# Substitutions in a minibinder against an MGH1-like hydrolase domain

The target was a mannosylglycerate hydrolase MGH1-like glycoside hydrolase domain-containing protein from Rhodobacterales. The sequence used may represent just one domain of it.

Target sequence: MAGFALKRLLDSAPDLRAKARPLLAQITAWHRWFHATRDPQGTGLVAIIHPWESGRDNSVDWDRPFERVPTEGITPYTRRDAQHADPARRPTKEQYGRYIWLVERFRDLGWQTEKLHDASPFQVIDPGFNAIPIRSCLDLADLADALVEPELAQESRNMAERGLAALSSLWSEGRGQYLCLDRVTGEVVGG

The site was mostly helical. It ran from an aliphatic stretch near the target's N-terminus, past Trp30 and Trp33, to an aromatic region around Trp52, Phe106 and Trp111. The binder had 63 residues and met the site with two helices and the loop between them.

Starting binder: QKQKKLEKLLELFIKIMNEFKKKFKKYFWDNSTKYDDLEEVKDFFSLHGKFYRKLRKIIAKIS

In silico complex, binder last:
């Protein structure tokens, strides 16, 4: 998204490209982090490891991957001494329980960002979620070329090309659409 | 007039990027951070989505 938004802005205002130059390294660092922590095996596609991360936390596409996330052995939201925190934010009881289970799992790991992906029983490859960073990398590469940053351009282009190549494997000929992939089981989900 | 609007949008973009970098450093680069509050946990996971929504507002204002 960041590369896309910046390119849209600078295509409309090319005279501002020099002022925006420092943002290229910052956006590249964010793309790099995203792949390092959500695609640790270097497949080219990033995983959602908690439904809150998706922007679609109520999607039915998560139902099957979510089934293996336990609902037991959790500390309810009310166990915090901040028992006055927003209790009105309760989706279904089972959905909420699985959300909290993931939170407690990550908390037990001390929130070490490099450990969270492999520790999550919920790891879903979403083609729409991946399209955003892929487009951002393509647009950033074009901006980096225009600003004579060839190393950033090549790095961003490499990330985008790996993602595009891997994204093609999510296409379902029978459904005529891209489908989600459960990274834990290797099974196609959603649709 | 159009050029001045685009300059303001770039300044807003830079401000949003700096805010994101500060939160990003807090949540993703500083491994000593503890997330005991559920609202902090939601903010941690929602950071990408909140950031994307702010950027979509900038895109919508480009004309």
């Amino acid at each position: 998204m960041a590369g896309f938004a910046l390119k849209r802005l600078l295509d409309s205002a090319p005279d501002l490209r020099a002022k925006a130059r420092p943002l290229l390294a910052q956006i590249t660092a964010w793309h790099r982090w995203f792949h390092a922590t959500r695609d640790p095996q270097g497949t080219g596609l990033v995983a959602i490891i908690h439904p809150w991360e998706s922007g679609r936390d109520n999607s039915v596409d998560w139902d099957r991957p979510f089934e293996r996330v336990p609902t037991e052995g959790i500390t309810p939201y009310t166990r915090r001494d901040a028992q006055h925190a927003d209790p009105a934010r309760r989706p279904t009881k089972e959905q909420y329980g699985r959300y909290i289970w993931l939170v407690e799992r990550f908390r037990d790991l001390g929130w070490q960002t490099e450990k969270l992906h492999d520790a999550s029983p919920f790891q879903v490859i979403d083609p729409g979620f991946n399209a955003i960073p892929i487009r951002s990398c393509l647009d950033l590469a074009d901006l980096a070329d225009a600003l004579v940053e060839p190393e950033l351009a090549q790095e961003s282009r490499n990330m985008a090309e790996r993602g595009l190549a891997a994204l093609s494997s999510l296409w379902s000929e029978g459904r005529g659409q891209y489908l989600c992939l459960d990274r834990v089981t290797g099974e196609v989900v959603g649709g | 007039q159009k050029q001045k609007k685009l300059e303001k949008l770039l300044e807003l973009f830079i401000k949003i990027m700096n805010e994101f970098k500060k939160k990003f450093k807090k949540y993703f680069w500083d491994n000593s951070t503890k997330y005991d509050d559920l609202e902090e946990v939601k903010d941690f996971f929602s950071l990408h989505g909140k950031f994307y929504r702010k950027l979509r507002k900038i895109i919508a204002k480009i004309s």

All structures here were computed, and every verdict on binding is a prediction from the modeled interface, not a measurement. Each trial was made from the best design so far and compared with it.

## Trial 1: Tyr52 to Asp

Binder Tyr52, in the second helix, packed against the target's Met1, Trp30 and Ile132. Introducing Asp here increased the predicted affinity, and the variant became the best design so far.

Asp52 kept only the contact with Met1, so the contacts did not explain the gain. The tyrosine may have been too bulky for this spot, allowing a shorter side chain to fit better while touching less.

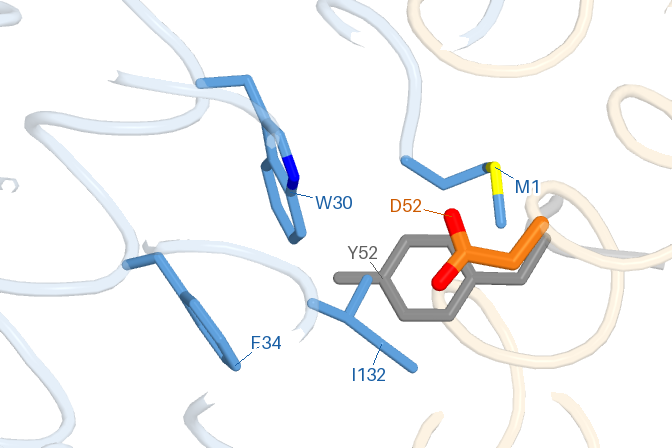
Binder Tyr52 to Asp beside target Met1, Trp30, Phe34 and Ile132, with the old side chain gray, the new one orange and the target's residues blue. In every panel, a dashed line is a polar contact in that particular model; a bond that most other predictions lack is treated as absent in the text.

## Trial 2: Leu6 to Tyr and Ser46 to Gln

Binder Leu6, early in the first helix, lay against the target's Leu9, Ser12 and Ala13. Ser46, in the second helix, only grazed the target's Trp52. The bottom line on the pair was improved predicted binding, and both substitutions were carried forward.

Tyr6 covered the same target residues as the leucine, while Gln46 reached far enough to rest on Trp52. A broader ring at one position or a longer side chain at the other could have buried more surface, but neither was tested alone.

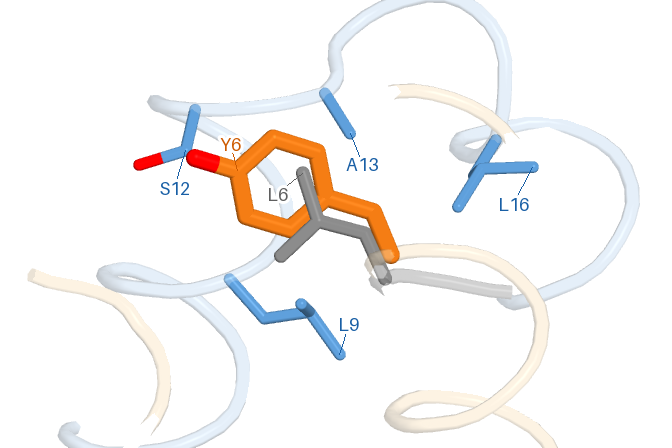
Binder Leu6 to Tyr, with target Leu9, Ser12, Ala13 and Leu16.

## Trial 3: Phe20 to Ala and Val41 to Ile

Binder Phe20, in the first helix, rested on the target's Trp30. Val41, in the second, sat among the target's Trp52, Val103 and Trp111. The double variant's modeled grip on the target loosened, and it was set aside.

Ala20 had no stable contact with the target, and Ile41 kept Val103 and Trp111 but lost Trp52. Binder Met17 also came away from the target's Leu23 and Gln26, and binder His48 from Phe129. Removing a ring from the first helix or crowding the valine's space could each have unsettled the fit.

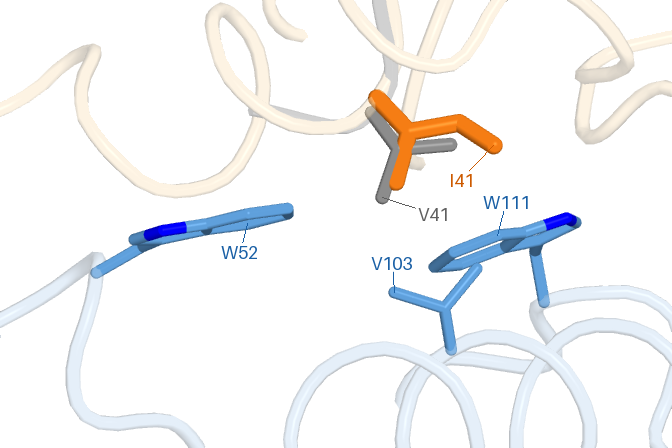
Binder Val41 to Ile, with target Trp52, Val103 and Trp111.

## Trial 4: Phe28 to Tyr

Binder Phe28, late in the first helix, touched the target's Trp33 and Thr113. The calculations indicated that Tyr here was roughly neutral toward complex formation, and it was not kept.

Tyr28 met the same target residues. The ring common to both side chains probably did the packing, with the hydroxyl adding little.

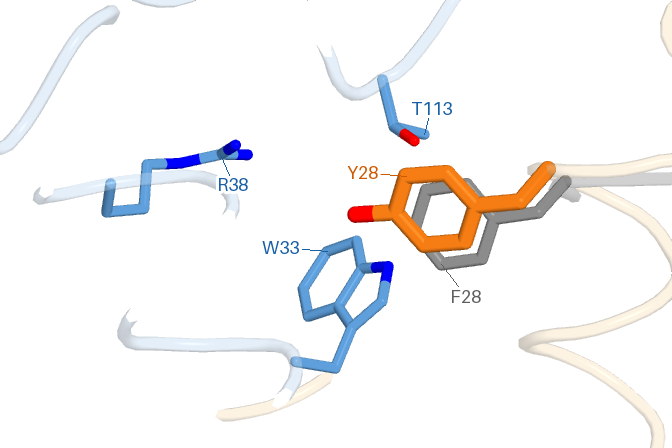
Binder Phe28 to Tyr, with target Trp33, Arg38 and Thr113.

## Trial 5: Val41 to Ala and Phe45 to Arg

Binder Val41 contacted the target's Trp52, Val103 and Trp111. One helical turn along, Phe45 was surrounded by the target's His50, Trp52, Glu53, Phe106 and Trp111. Together the substitutions severely compromised predicted affinity, and both were dropped.

Ala41 touched only Trp52. Arg45 lay against Trp52 and formed a salt bridge with the target's Asp57, but lost the phenylalanine's other partners. Binder Phe44 picked up His50 and Glu53 and binder Phe28 reached Leu116, while Met17 lost its hold on Leu23 and Gln26. The likely cost was the loss of hydrophobic filling in an aromatic pocket, for which the salt bridge did not compensate.

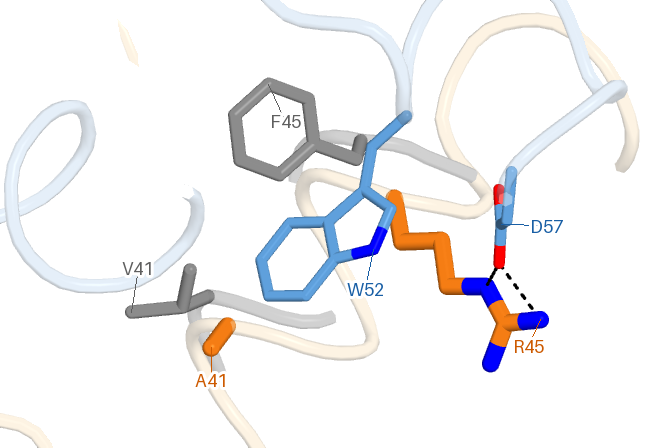
Binder Phe45 to Arg and Val41 to Ala, with the old binder laid onto the new pose and target Trp52 and Asp57 drawn.

## Trial 6: Phe44 to Tyr

Binder Phe44, in the second helix, leaned on the target's Trp111. Introducing Tyr left the predicted affinity essentially unchanged, and the best design so far stood.

Tyr44 also leaned on Trp111. There appeared to be room for a hydroxyl, though it gained no new partner.

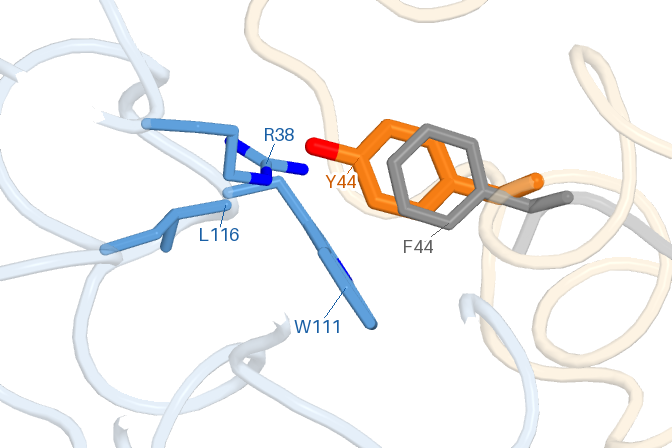
Binder Phe44 to Tyr, with target Arg38, Trp111 and Leu116.

## Trial 7: Asn31 to Tyr and Asp52 to Asn

Binder Asn31, in the connecting loop, brushed the target's Gly110 and Trp111, and Asp52 touched the target's Met1. In sum, predicted binding was about the same with the pair, and neither substitution was retained.

Tyr31 settled against Trp111 and Asn52 stayed on Met1, while binder Met17 lost a backbone hydrogen bond to the target's Gln26. Unless the two effects canceled, the extra loop packing was worth little and the negative charge at binder position 52 was dispensable. That would fit size mattering more than charge in trial 1.

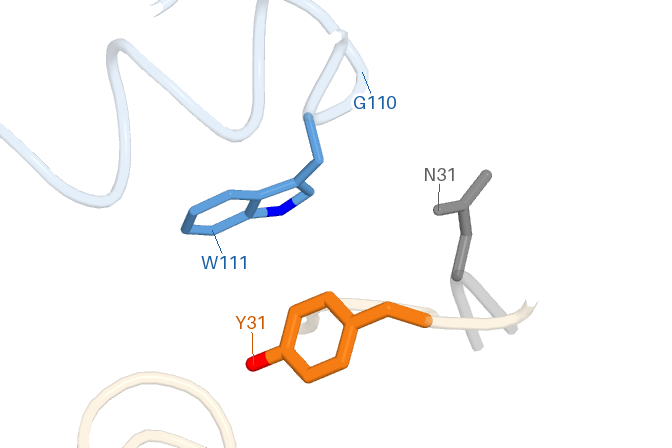
Binder Asn31 to Tyr, with target Gly110 and Trp111.

## Trial 8: His48 to Asn

Binder His48, in the second helix, packed against the target's Trp30 and Phe129. With Asn in its place, the modeled grip neither tightened nor loosened appreciably, so the histidine stayed.

Asn48 still reached Trp30 but not Phe129, and binder Val41 slipped off the target's Trp52. A smaller polar side chain seemed sufficient here, and neither lost contact appeared essential.

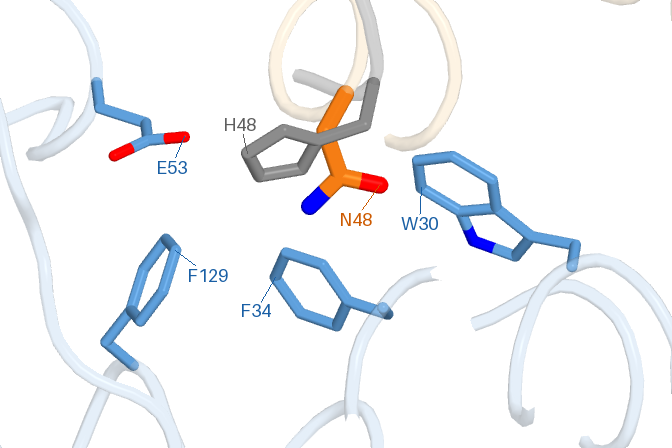
Binder His48 to Asn, with target Trp30, Phe34, Glu53 and Phe129.

## Trial 9: Phe13 to Ser and Gln46 to Tyr

Binder Phe13, in the first helix, nestled among the target's Ala2, Ala5, Leu6, Leu23 and Ile27. Gln46 rested on the target's Trp52. The calculations indicated that the pair strongly disfavored complex formation, and the variant was discarded.

Ser13 made only a glancing contact with the target's Leu9. Nearby, binder Leu10 lost Ala20 and Met17 lost Gln26, although Leu55 gained Ala5. Tyr46 kept Trp52 and added packing and a hydrogen bond with the target's Asp57. A small polar serine could hardly fill the aliphatic pocket, which made it the likelier cause, though the substitutions were not separated.

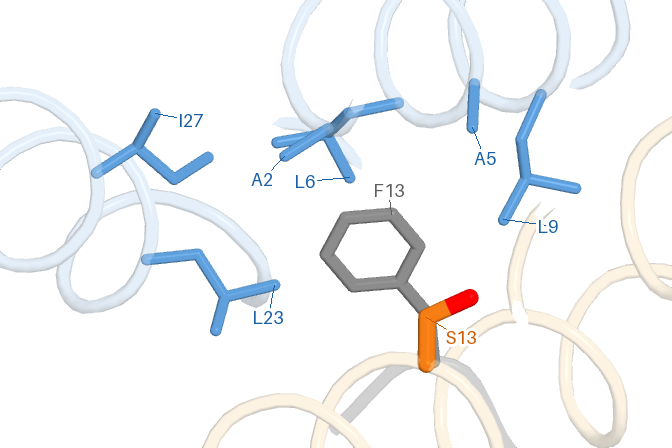
Binder Phe13 to Ser, with target Ala2, Ala5, Leu6, Leu9, Leu23 and Ile27.

## Trial 10: Phe24 to Gln

Binder Phe24, in the first helix, touched the target's Trp30 and Trp33. Substituting Gln largely spared the predicted affinity, but with no clear gain it was not adopted in this trial.

Gln24 only skimmed Trp30. Despite lying against two tryptophans, the phenylalanine apparently contributed little, perhaps because the binder's flanking Phe20 and Phe28 already covered them.

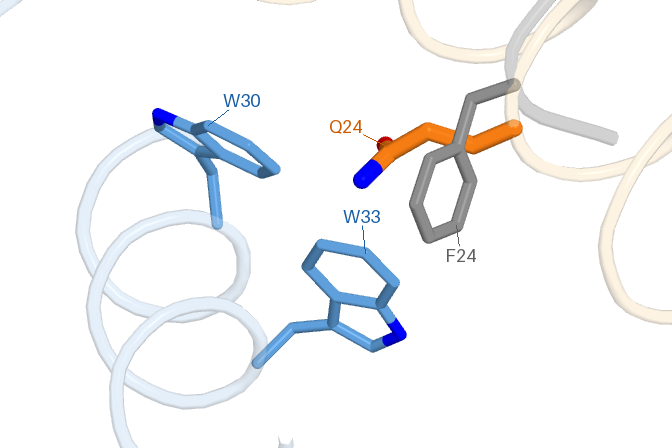
Binder Phe24 to Gln, with target Trp30 and Trp33.

## Trial 11: Val41 to Phe and Lys42 to Phe

Binder Val41 lay among the target's Trp52, Val103 and Trp111, and its neighbor Lys42 ran along Trp52. Introducing Phe at both positions sharply decreased the predicted affinity, and neither was kept.

Phe41 held Val103 and Trp111 but not Trp52, while Phe42 remained on Trp52. Binder Gln46 lost that tryptophan, and His48 gained the target's Glu53. The contact changes were modest for so large a decline. Two adjacent rings may have crowded the second helix against the target.

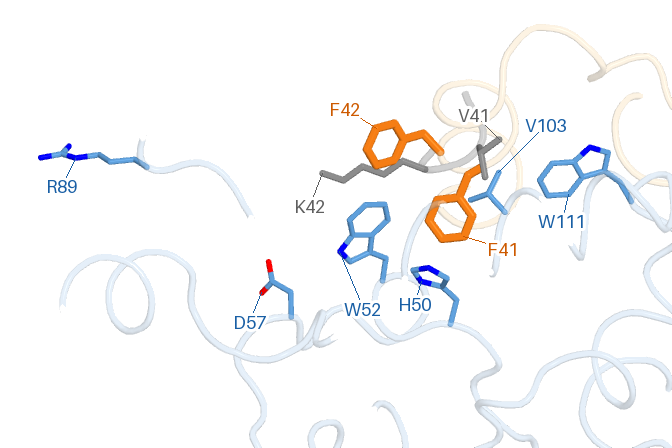
Binder Val41 to Phe and Lys42 to Phe, with target His50, Trp52, Asp57, Arg89, Val103 and Trp111.

## Trial 12: Phe20 to Trp, Asn31 to Thr, Lys42 to His and Leu55 to Met

Binder Phe20 contacted the target's Trp30, and Asn31 lightly touched Gly110 and Trp111. Lys42 lay on the target's Trp52, and Leu55, in the second helix, on Met1 and Ala2. The net result was poorer predicted binding, and all four substitutions were dropped.

Trp20 found no lasting contact, and Thr31 just grazed Gly110. His42 kept Trp52, and Met55 added the target's Ala5 to the leucine's partners. Binder Met17 lost Leu23 and its hydrogen bond to Gln26, and Gln46 lost Trp52. As in trial 3, replacing Phe20 coincided with a less engaged first helix, but no single substitution could be blamed.

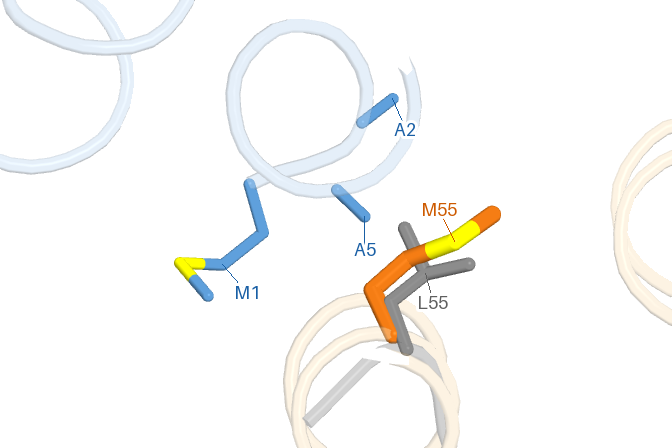
Binder Leu55 to Met, with target Met1, Ala2 and Ala5.

## Trial 13: Tyr35 to Phe

Binder Tyr35, in the loop, packed against the target's Arg107, Gly110 and Trp111 and made a backbone hydrogen bond to Arg107. The Phe variant's predicted grip was neither tighter nor looser to any clear degree, and the best design so far remained in place.

Phe35 kept only Trp111, while binder His48 gained the target's Glu53. The hydrogen bond seemed expendable, perhaps because water could readily replace it.

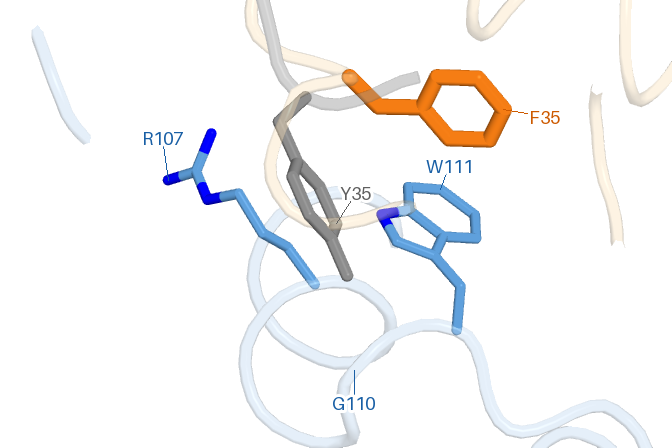
Binder Tyr35 to Phe, with target Arg107, Gly110 and Trp111.

## Trial 14: Phe24 to Gln, Tyr35 to Phe, Phe44 to Tyr and Gly49 to Lys

Binder Phe24 touched the target's Trp30 and Trp33, Tyr35 touched Arg107, Gly110 and Trp111, and Phe44 touched Trp111. Gly49, in the second helix, had no consistent target partner. The calculations indicated that the combination favored complex formation, and it became the best design so far.

Gln24 rested on Trp30, Phe35 and Tyr44 on Trp111, and Lys49 reached the target's Gly55. Binder Phe28 gained Trp30 and a backbone hydrogen bond to Thr113, and Gln46 formed a hydrogen bond to the backbone of the target's Trp52. Binder Phe13 lost Ala2 and Ile27.

The first three substitutions had each been neutral alone, which pointed toward Lys49. Lysine offers more reach than glycine and generally suits a helix better. It was never tested alone, however, so the gain may have depended on the combination.

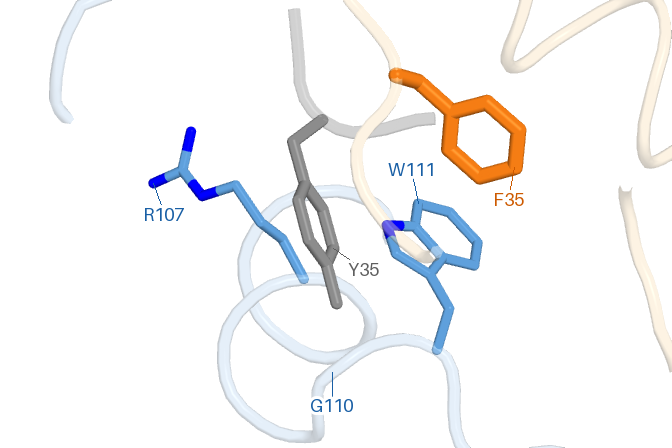
Binder Tyr35 to Phe in the combined variant, with target Arg107, Gly110 and Trp111.

## Trial 15: Met17 to Leu and Phe20 to Val

Binder Met17, in the first helix, packed against the target's Ala2, Leu23 and Gln26, with a backbone hydrogen bond to Gln26. Phe20 lay on the target's Trp30. The two substitutions compromised predicted affinity and were not carried forward.

Leu17 retained only its packing with Gln26. Val20 still touched Trp30, but binder Phe28 no longer did. Binder Phe13 regained Ala2 and Ile27, and Tyr44 reached Leu116. Branched leucine may have lacked methionine's flexible reach, and valine probably covered the tryptophan less well than a ring.

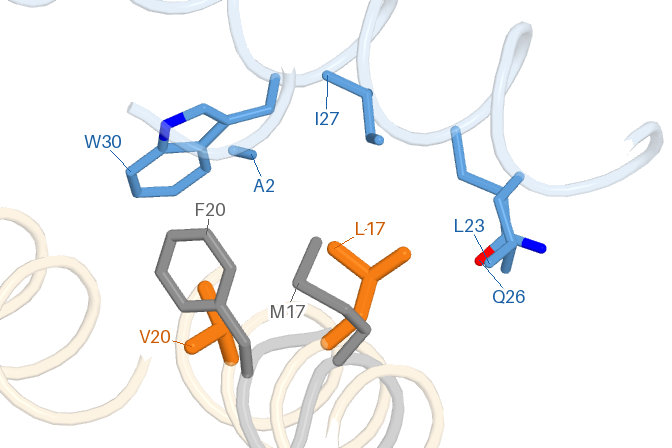
Binder Met17 to Leu and Phe20 to Val, with target Ala2, Leu23, Gln26, Ile27 and Trp30.

## The best design

The design from trial 14 was the best overall. It was predicted to bind far better than the starting binder, with a confidently modeled interface. It carried Leu6 to Tyr, Phe24 to Gln, Tyr35 to Phe, Phe44 to Tyr, Ser46 to Gln, Gly49 to Lys and Tyr52 to Asp.

Final binder: QKQKKYEKLLELFIKIMNEFKKKQKKYFWDNSTKFDDLEEVKDYFQLHKKFDRKLRKIIAKIS

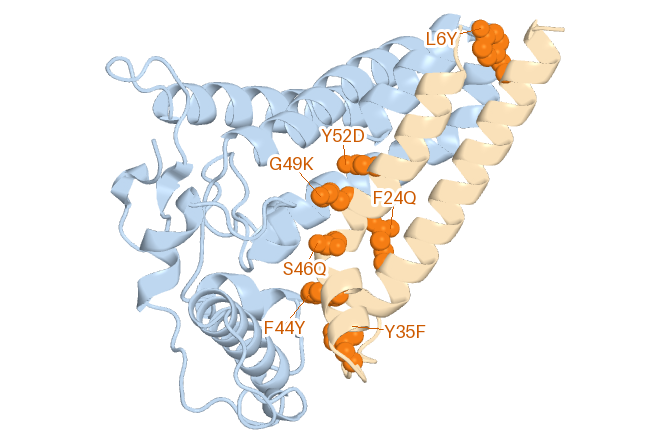
The whole final complex, with the target pale blue, the binder pale orange and the side chains that differ from the start shown as orange spheres.

## What this target wants from a binder

The predictions favored two hydrophobic anchors. On the binder's first helix, Phe13 filled the pocket formed by the target's Ala5, Leu6 and Leu23, supported by flexible Met17 and by Phe20 on the target's Trp30. On the second helix, compact Val41 and aromatic Phe45 occupied the region around the target's Trp52, Val103, Phe106 and Trp111. Every variant that altered one of these five binder positions was predicted to bind less well, although each carried more than one substitution.

Around the anchors, the predictions favored a short polar side chain over tyrosine at binder position 52. They also favored Tyr6 together with Gln46, and Lys49 in the company of Gln24, Phe35 and Tyr44. Binder positions 28, 35 and 44 accepted either Phe or Tyr, while positions 24 and 48 tolerated polar amides.

The predictions argued against putting small polar or charged residues in place of the binder's Phe13 and Phe45, resizing Val41 or Phe20, and placing rings side by side at positions 41 and 42. New salt bridges or hydrogen bonds to the target's Asp57 did not rescue the computed binding of designs that had given up a hydrophobic anchor.